Q: The target is a type II toxin-antitoxin system HicA family toxin: MSKLPRGIRREKVIKAFKRAGWKVRPTRKGKRHTVMVKEGEQAILSIPRHKVIKPGTLRRLLEDAGLTIEEFLELCR

The starting nanobody, numbered sequentially along its chain, is: QLQLVESGGGLVQAGGSMRLSCAASRNFYRLLMGWHRQAPGKQRELVAKIFRERTDYADSVKGRFTISRDNTKNTVYLQMNSLKVEDTAVYYCAAEDLRYGLSYWGQGTQVTVSS

Predicted starting complex, target first:
Amino acid sequence: MSKLPRGIRREKVIKAFKRAGWKVRPTRKGKRHTVMVKEGEQAILSIPRHKVIKPGTLRRLLEDAGLTIEEFLELCR
Amino acid sequence: QLQLVESGGGLVQAGGSMRLSCAASRNFYRLLMGWHRQAPGKQRELVAKIFRERTDYADSVKGRFTISRDNTKNTVYLQMNSLKVEDTAVYYCAAEDLRYGLSYWGQGTQVTVSS
């Protein structure tokens, strides 16, 4: 029974998504969110600038990335 | 529903190399694939695992063993270099579906390292 982290560092979230095959796309000047894309996926991941990612935001990102919390936690190890 | 078949084991001299293969009956992109080993009288232990682009190794094999995969062949490999007598064990391929908590095991292949 895995729980969403109550808060997780932004860089750890980005690293886990890279390990899942997502890549950071260059963003336009003035944009603060990190945008990640994956070949073959229509969804995009927009990761906010906050140093700590809230659970609700993480849940949305995981749904868009097609990852369960269990898979995500494995990628964080 | 998922079958794993190991191959490549056998007898090898200490200092030698050997590559194990594990053929899966279907695609394993969503699966955590791993190699475990069990020496006589010992508990089975994780040797290496791979999930997406993440790999992990037991300390005892770091720098000597490499896990890899070929998704087009549905096959996972364990390249074992600089083999030691203490690497002697039955090696098992395993898959874990983290979404459902399901595990699958192969029958094992014997690796014997002689001095």

A: All structures and outcomes here are computed predictions, not measurements.

Q: The first step is Glu53Asp in the binder. Is predicted binding stronger or weaker?

A: Weaker. Glu53, in CDR2, lies against the target's Arg19, and their backbones share a hydrogen bond. Aspartate keeps the charge but is one carbon shorter. The variant cannot be placed reliably on the target, so what it loses is unclear.

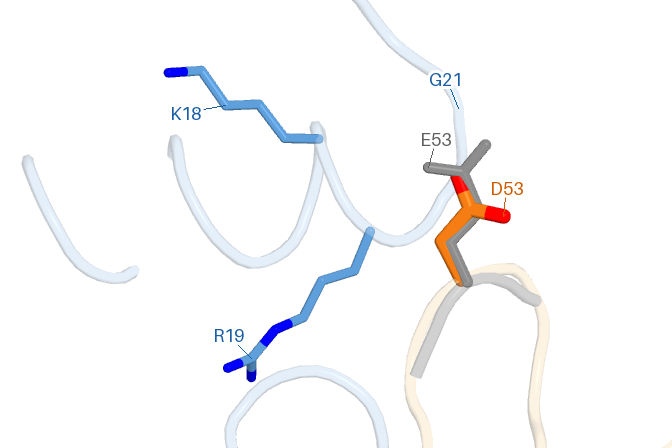
Glu53Asp, with the old side chain in gray, the new one in orange, and target Lys18, Arg19 and Gly21 in blue. Dashes in these pictures mark polar contacts in a single prediction; a bond that most other predictions lack is treated as absent in the text.

Q: Suppose Glu53Ser were introduced. What would happen to binding?

A: It would probably weaken. Again, no dependable binding geometry emerges. Both serine and aspartate are shorter than glutamate, which suggests that reaching along the target's Arg19 matters.

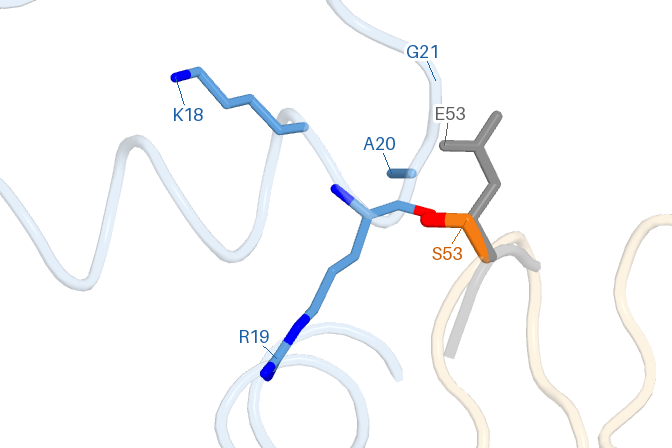
Glu53Ser beside target Lys18, Arg19, Ala20 and Gly21.

Q: Is the interaction likely to be reinforced by Phe51Tyr?

A: No, likely undermined, and badly. This CDR2 ring rests on Glu71, Glu74 and Leu75 of a target helix. Tyrosine's added hydroxyl may be hard to accommodate there, though the variant's placement is too uncertain to tell.

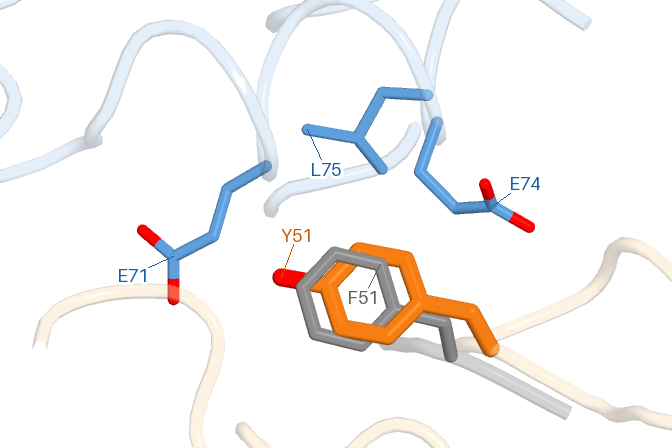
Phe51Tyr with target Glu71, Glu74 and Leu75.

Q: How does the Arg52Leu variant bind compared with the reference, the best design so far?

A: It is predicted to bind far more tightly, and becomes the reference. Arg52 in CDR2 touches the target's Ala20 and Leu75 and forms a salt bridge with Glu71, but sits near the target's positive Lys38. Leucine keeps the Ala20 contact, and removing the repulsion plausibly outweighs losing the bridge. The binder's Glu53 also gains contact with target Gly21, and its Arg54 a hydrogen bond to the backbone of target Leu75.

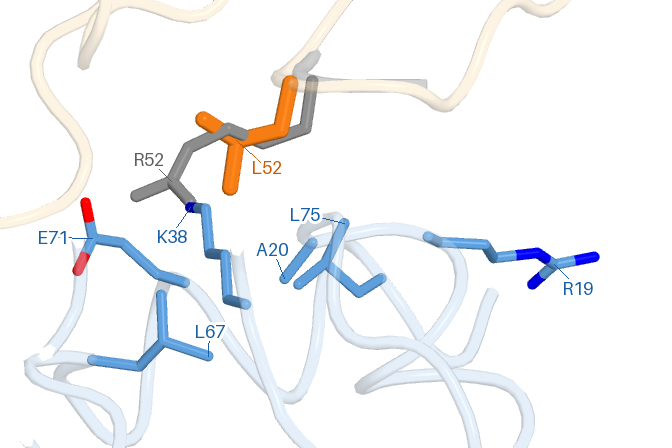
Arg52Leu among target Ala20, Lys38, Glu71 and Leu75.

Q: Pick the word for the predicted binding of Phe28Ile+Thr55Ile: stronger or weaker?

A: Stronger, and both edits are carried forward. Neither position 28 in CDR1 nor 55 in CDR2 touches the target consistently, before or after. The contacts do not explain the gain, and neither edit can be credited alone.

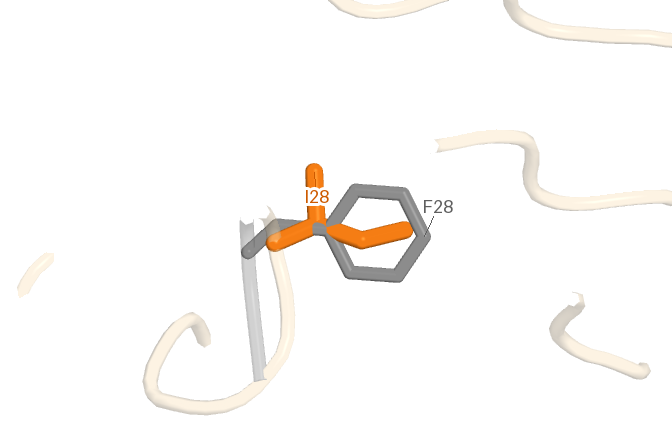
Phe28Ile, with no target residue near enough to draw.

Q: What would Phe51Val do to binding?

A: It would probably weaken it greatly. The small, branched valine only grazes the target's Arg19, Glu74 and Leu75, apparently leaving the ring's place unfilled. The binder's Lys49 also ends up near the target's similarly charged Arg77.

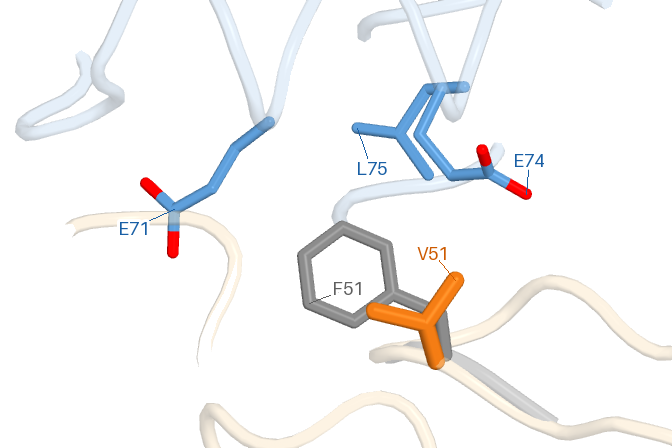
Phe51Val with target Glu71, Glu74 and Leu75.

Q: Is Arg54Gln likely to reinforce the interaction?

A: No, it likely leaves it about as is, and the reference stands. Arg54 in CDR2 leans on the target's Arg19, Leu75 and Arg77 and hydrogen-bonds to the backbone of Glu74, Leu75 and Arg77, but puts positive charge beside Arg19. Glutamine gives up Arg77 and the Leu75 hydrogen bond while replacing that repulsion with hydrogen bonds to Arg19. These changes may cancel.

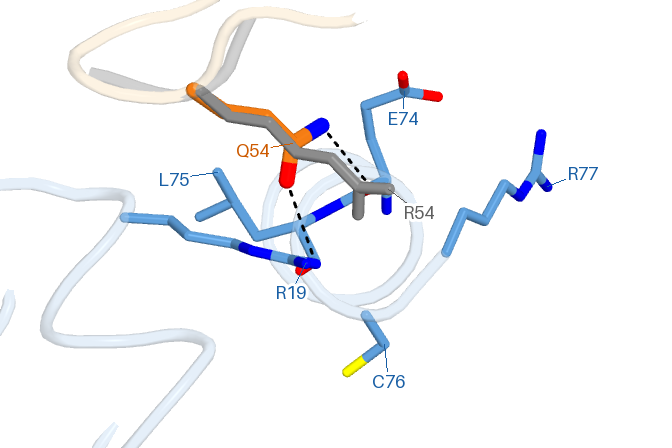
Arg54Gln near target Arg19, Glu74, Leu75 and Arg77.

Q: Describe how the Phe51Leu variant binds compared with the reference.

A: It is modelled to bind more weakly. Leucine still meets the target's Glu74 and Leu75 but misses Glu71. Being hydrophobic seems insufficient without the ring's broad face.

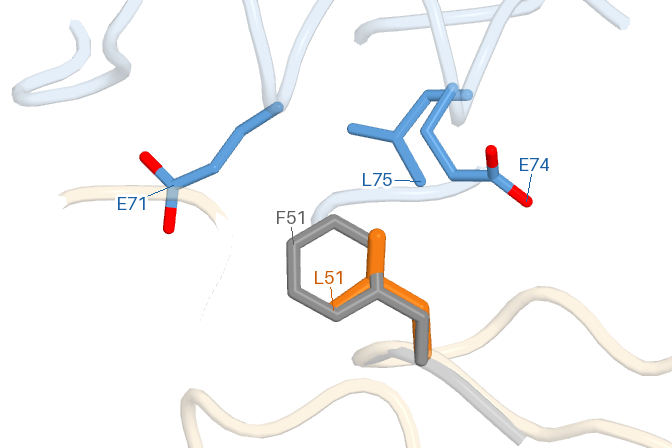
Phe51Leu with target Glu71, Glu74 and Leu75.

Q: Is Arg54Glu+Arg99Lys expected to make binding stronger or weaker?

A: Weaker. Glu54 forms a salt bridge with the target's Arg19, but approaches its negative Glu74 and loses the hydrogen bonds to that end of the target chain. In CDR3, Lys99 keeps arginine's contact with target Thr68 but not with Glu71. Either edit could be responsible.

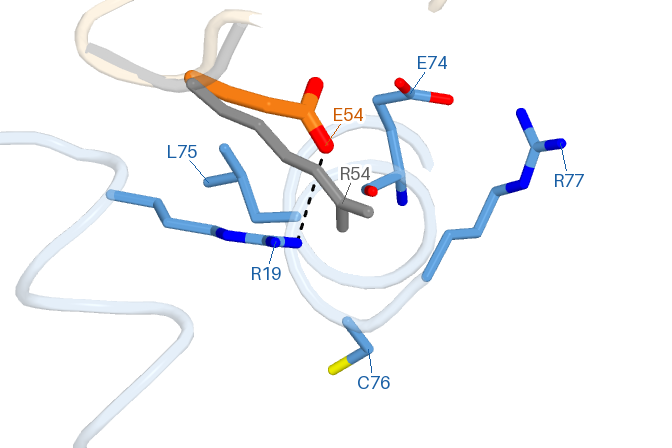
Arg54Glu near target Arg19, Glu74, Leu75 and Arg77.

Q: Suppose Arg54Lys were introduced. What would happen to binding?

A: It would likely improve, and this variant becomes the reference. Lysine still lies against the target's Arg19 and Leu75 and bonds to the Glu74 backbone, while letting go of Arg77 and the Leu75 backbone. The like charge beside Arg19 remains, so the contacts offer no clear reason for the gain.

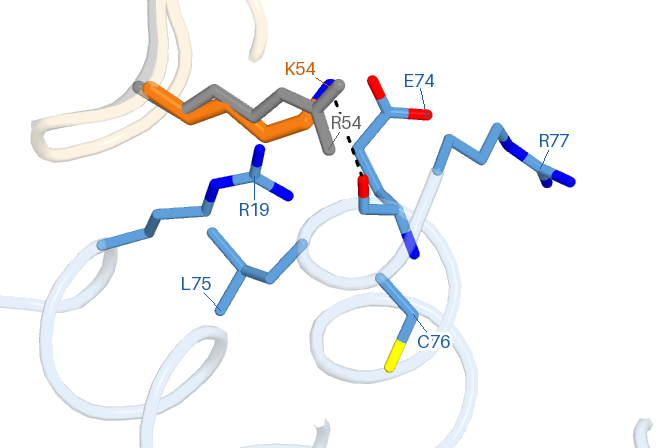
Arg54Lys near target Arg19, Glu74, Leu75 and Arg77.

Q: Is the interaction likely to be reinforced by Glu53His+Leu98Asn?

A: No, likely severely undermined. In the reference, Glu53 meets the target's Arg19 and Gly21, while Leu98 in CDR3 covers the target's Glu71 and Glu74. The edits remove a charge and a hydrophobic side chain together, and with no trustworthy model of the complex, their effects cannot be separated.

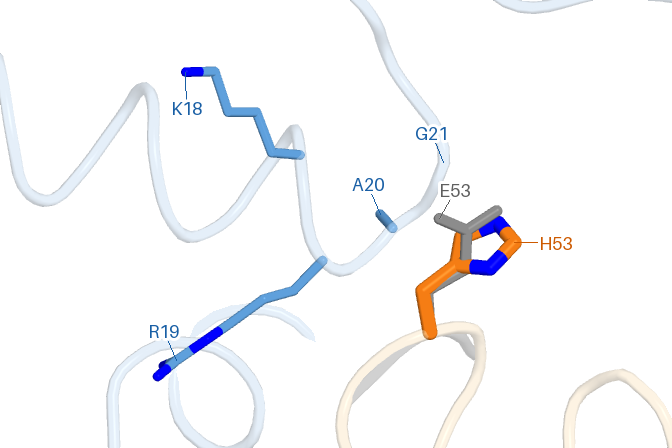
Glu53His, laid onto the reference's pose, with target Lys18, Arg19, Ala20 and Gly21.

Q: How does Phe51Met+Arg99Tyr compare with the reference?

A: It is predicted to bind far more weakly. Methionine reaches the same three target residues as phenylalanine, though a flexible chain may fit them less well than a flat ring. Tyr99 keeps target Thr68 but loses Glu71, and the binder's Leu52 loses a contact with target Leu75 that it has in the current reference. Neither edit can be singled out.

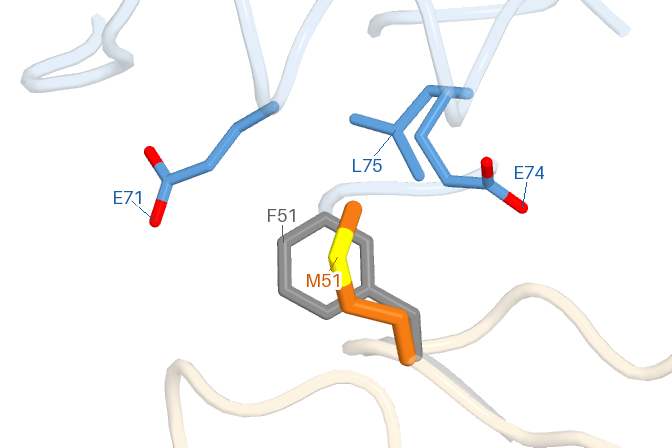
Phe51Met with target Glu71, Glu74 and Leu75.

Q: Stronger or weaker: which describes the computed binding of Phe51Lys+Leu98Lys?

A: Weaker by a wide margin, with no convincing bound arrangement. Lysines might seem suited to the target's Glu71 and Glu74, but both original residues press against those glutamates with nonpolar surfaces. Glutamate has a hydrocarbon stretch too, and covering it may matter more here than matching the charge.

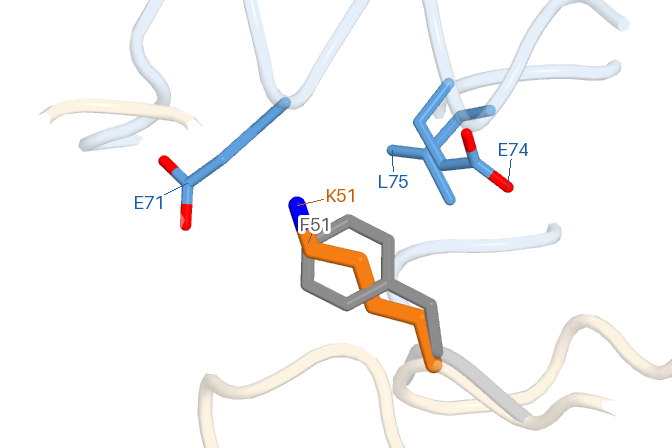
Phe51Lys, laid onto the reference's pose, with target Glu71, Glu74 and Leu75.

Q: What would happen to binding with Leu32Val?

A: Probably little change at all, so the reference keeps leucine. Leu32 in CDR1 rests against the target's Glu74, which the shorter valine hardly reaches. That contact appears to contribute little.

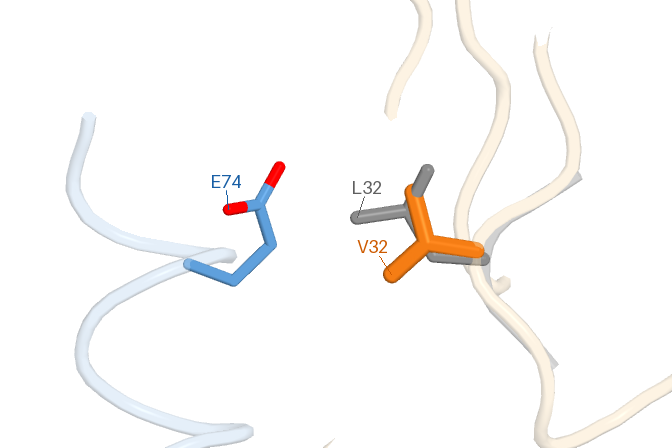
Leu32Val beside target Glu74.

Q: Is Arg30Trp+Leu32Val likely to reinforce the interaction?

A: No, it likely undermines it. Arg30 in CDR1 makes a salt bridge with the target's Glu71 and a hydrogen bond to its Gly66 backbone. Tryptophan instead lies against target Leu67 and Glu71, and the binder's Arg99 takes over both polar links, apparently without making up the difference. Val32 again only brushes target Glu74. Since that edit alone is about neutral, Arg30Trp is the likelier cause.

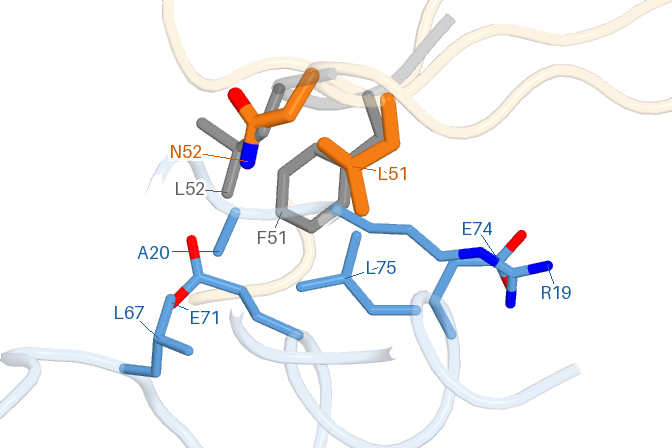
Arg30Trp+Leu32Val with target Gly66, Leu67, Glu71 and Glu74.

Q: Describe how the Phe51Leu+Leu52Asn variant binds compared with the reference.

A: It is expected to bind far more weakly. Leu51 again misses the target's Glu71, and the polar Asn52 keeps target Ala20 but loses Leu75. Phe51Leu alone costs less, on an earlier reference, which suggests that position 52 also benefits from a nonpolar side chain.

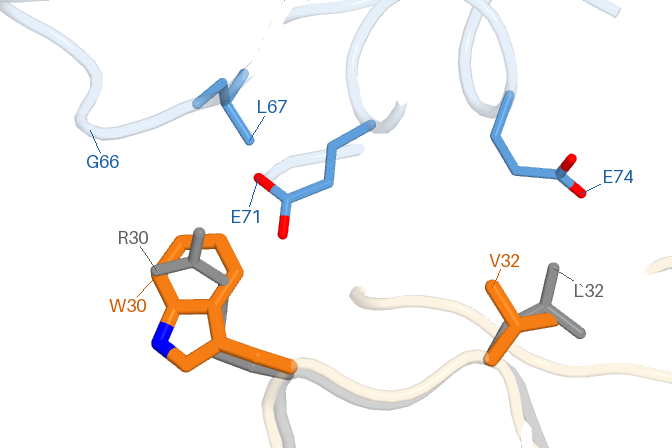
Phe51Leu+Leu52Asn among target Ala20, Glu71, Glu74 and Leu75.

Q: Which design ranks highest overall?

A: The one carrying Phe28Ile+Arg52Leu+Arg54Lys+Thr55Ile. It has a confidently modelled interface and is predicted to bind far better than the start: QLQLVESGGGLVQAGGSMRLSCAASRNIYRLLMGWHRQAPGKQRELVAKIFLEKIDYADSVKGRFTISRDNTKNTVYLQMNSLKVEDTAVYYCAAEDLRYGLSYWGQGTQVTVSS

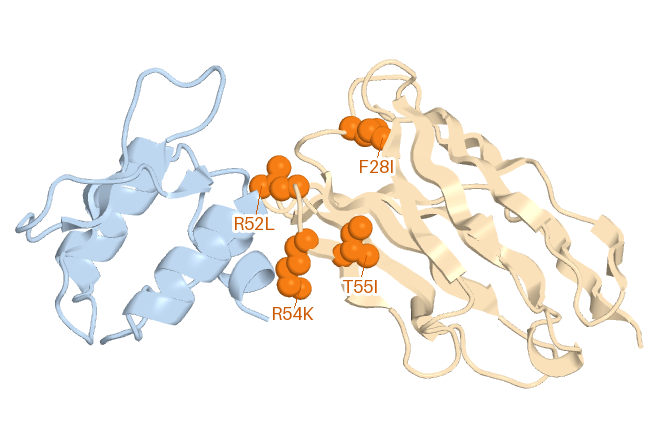
The whole final complex, with the target pale blue, the binder pale orange and side chains that differ from the start as orange spheres.

Q: What does this target want from a binder?

A: The predictions favor a nonpolar center against the target's helices: Phe51 on Glu71, Glu74 and Leu75, and Leu52 on Ala20 and Leu75. The binder's Leu98 may belong to it, though it is only changed alongside other residues.

Around that center, they favor the long Glu53 beside target Arg19, lysine at 54, and Arg30 paired with target Glu71. The isoleucines at 28 and 55 help as a pair without steady contact, while position 32 tolerates valine. The predictions argue against replacing Phe51, even with tyrosine, shortening Glu53, or putting a positive or polar side chain at 52.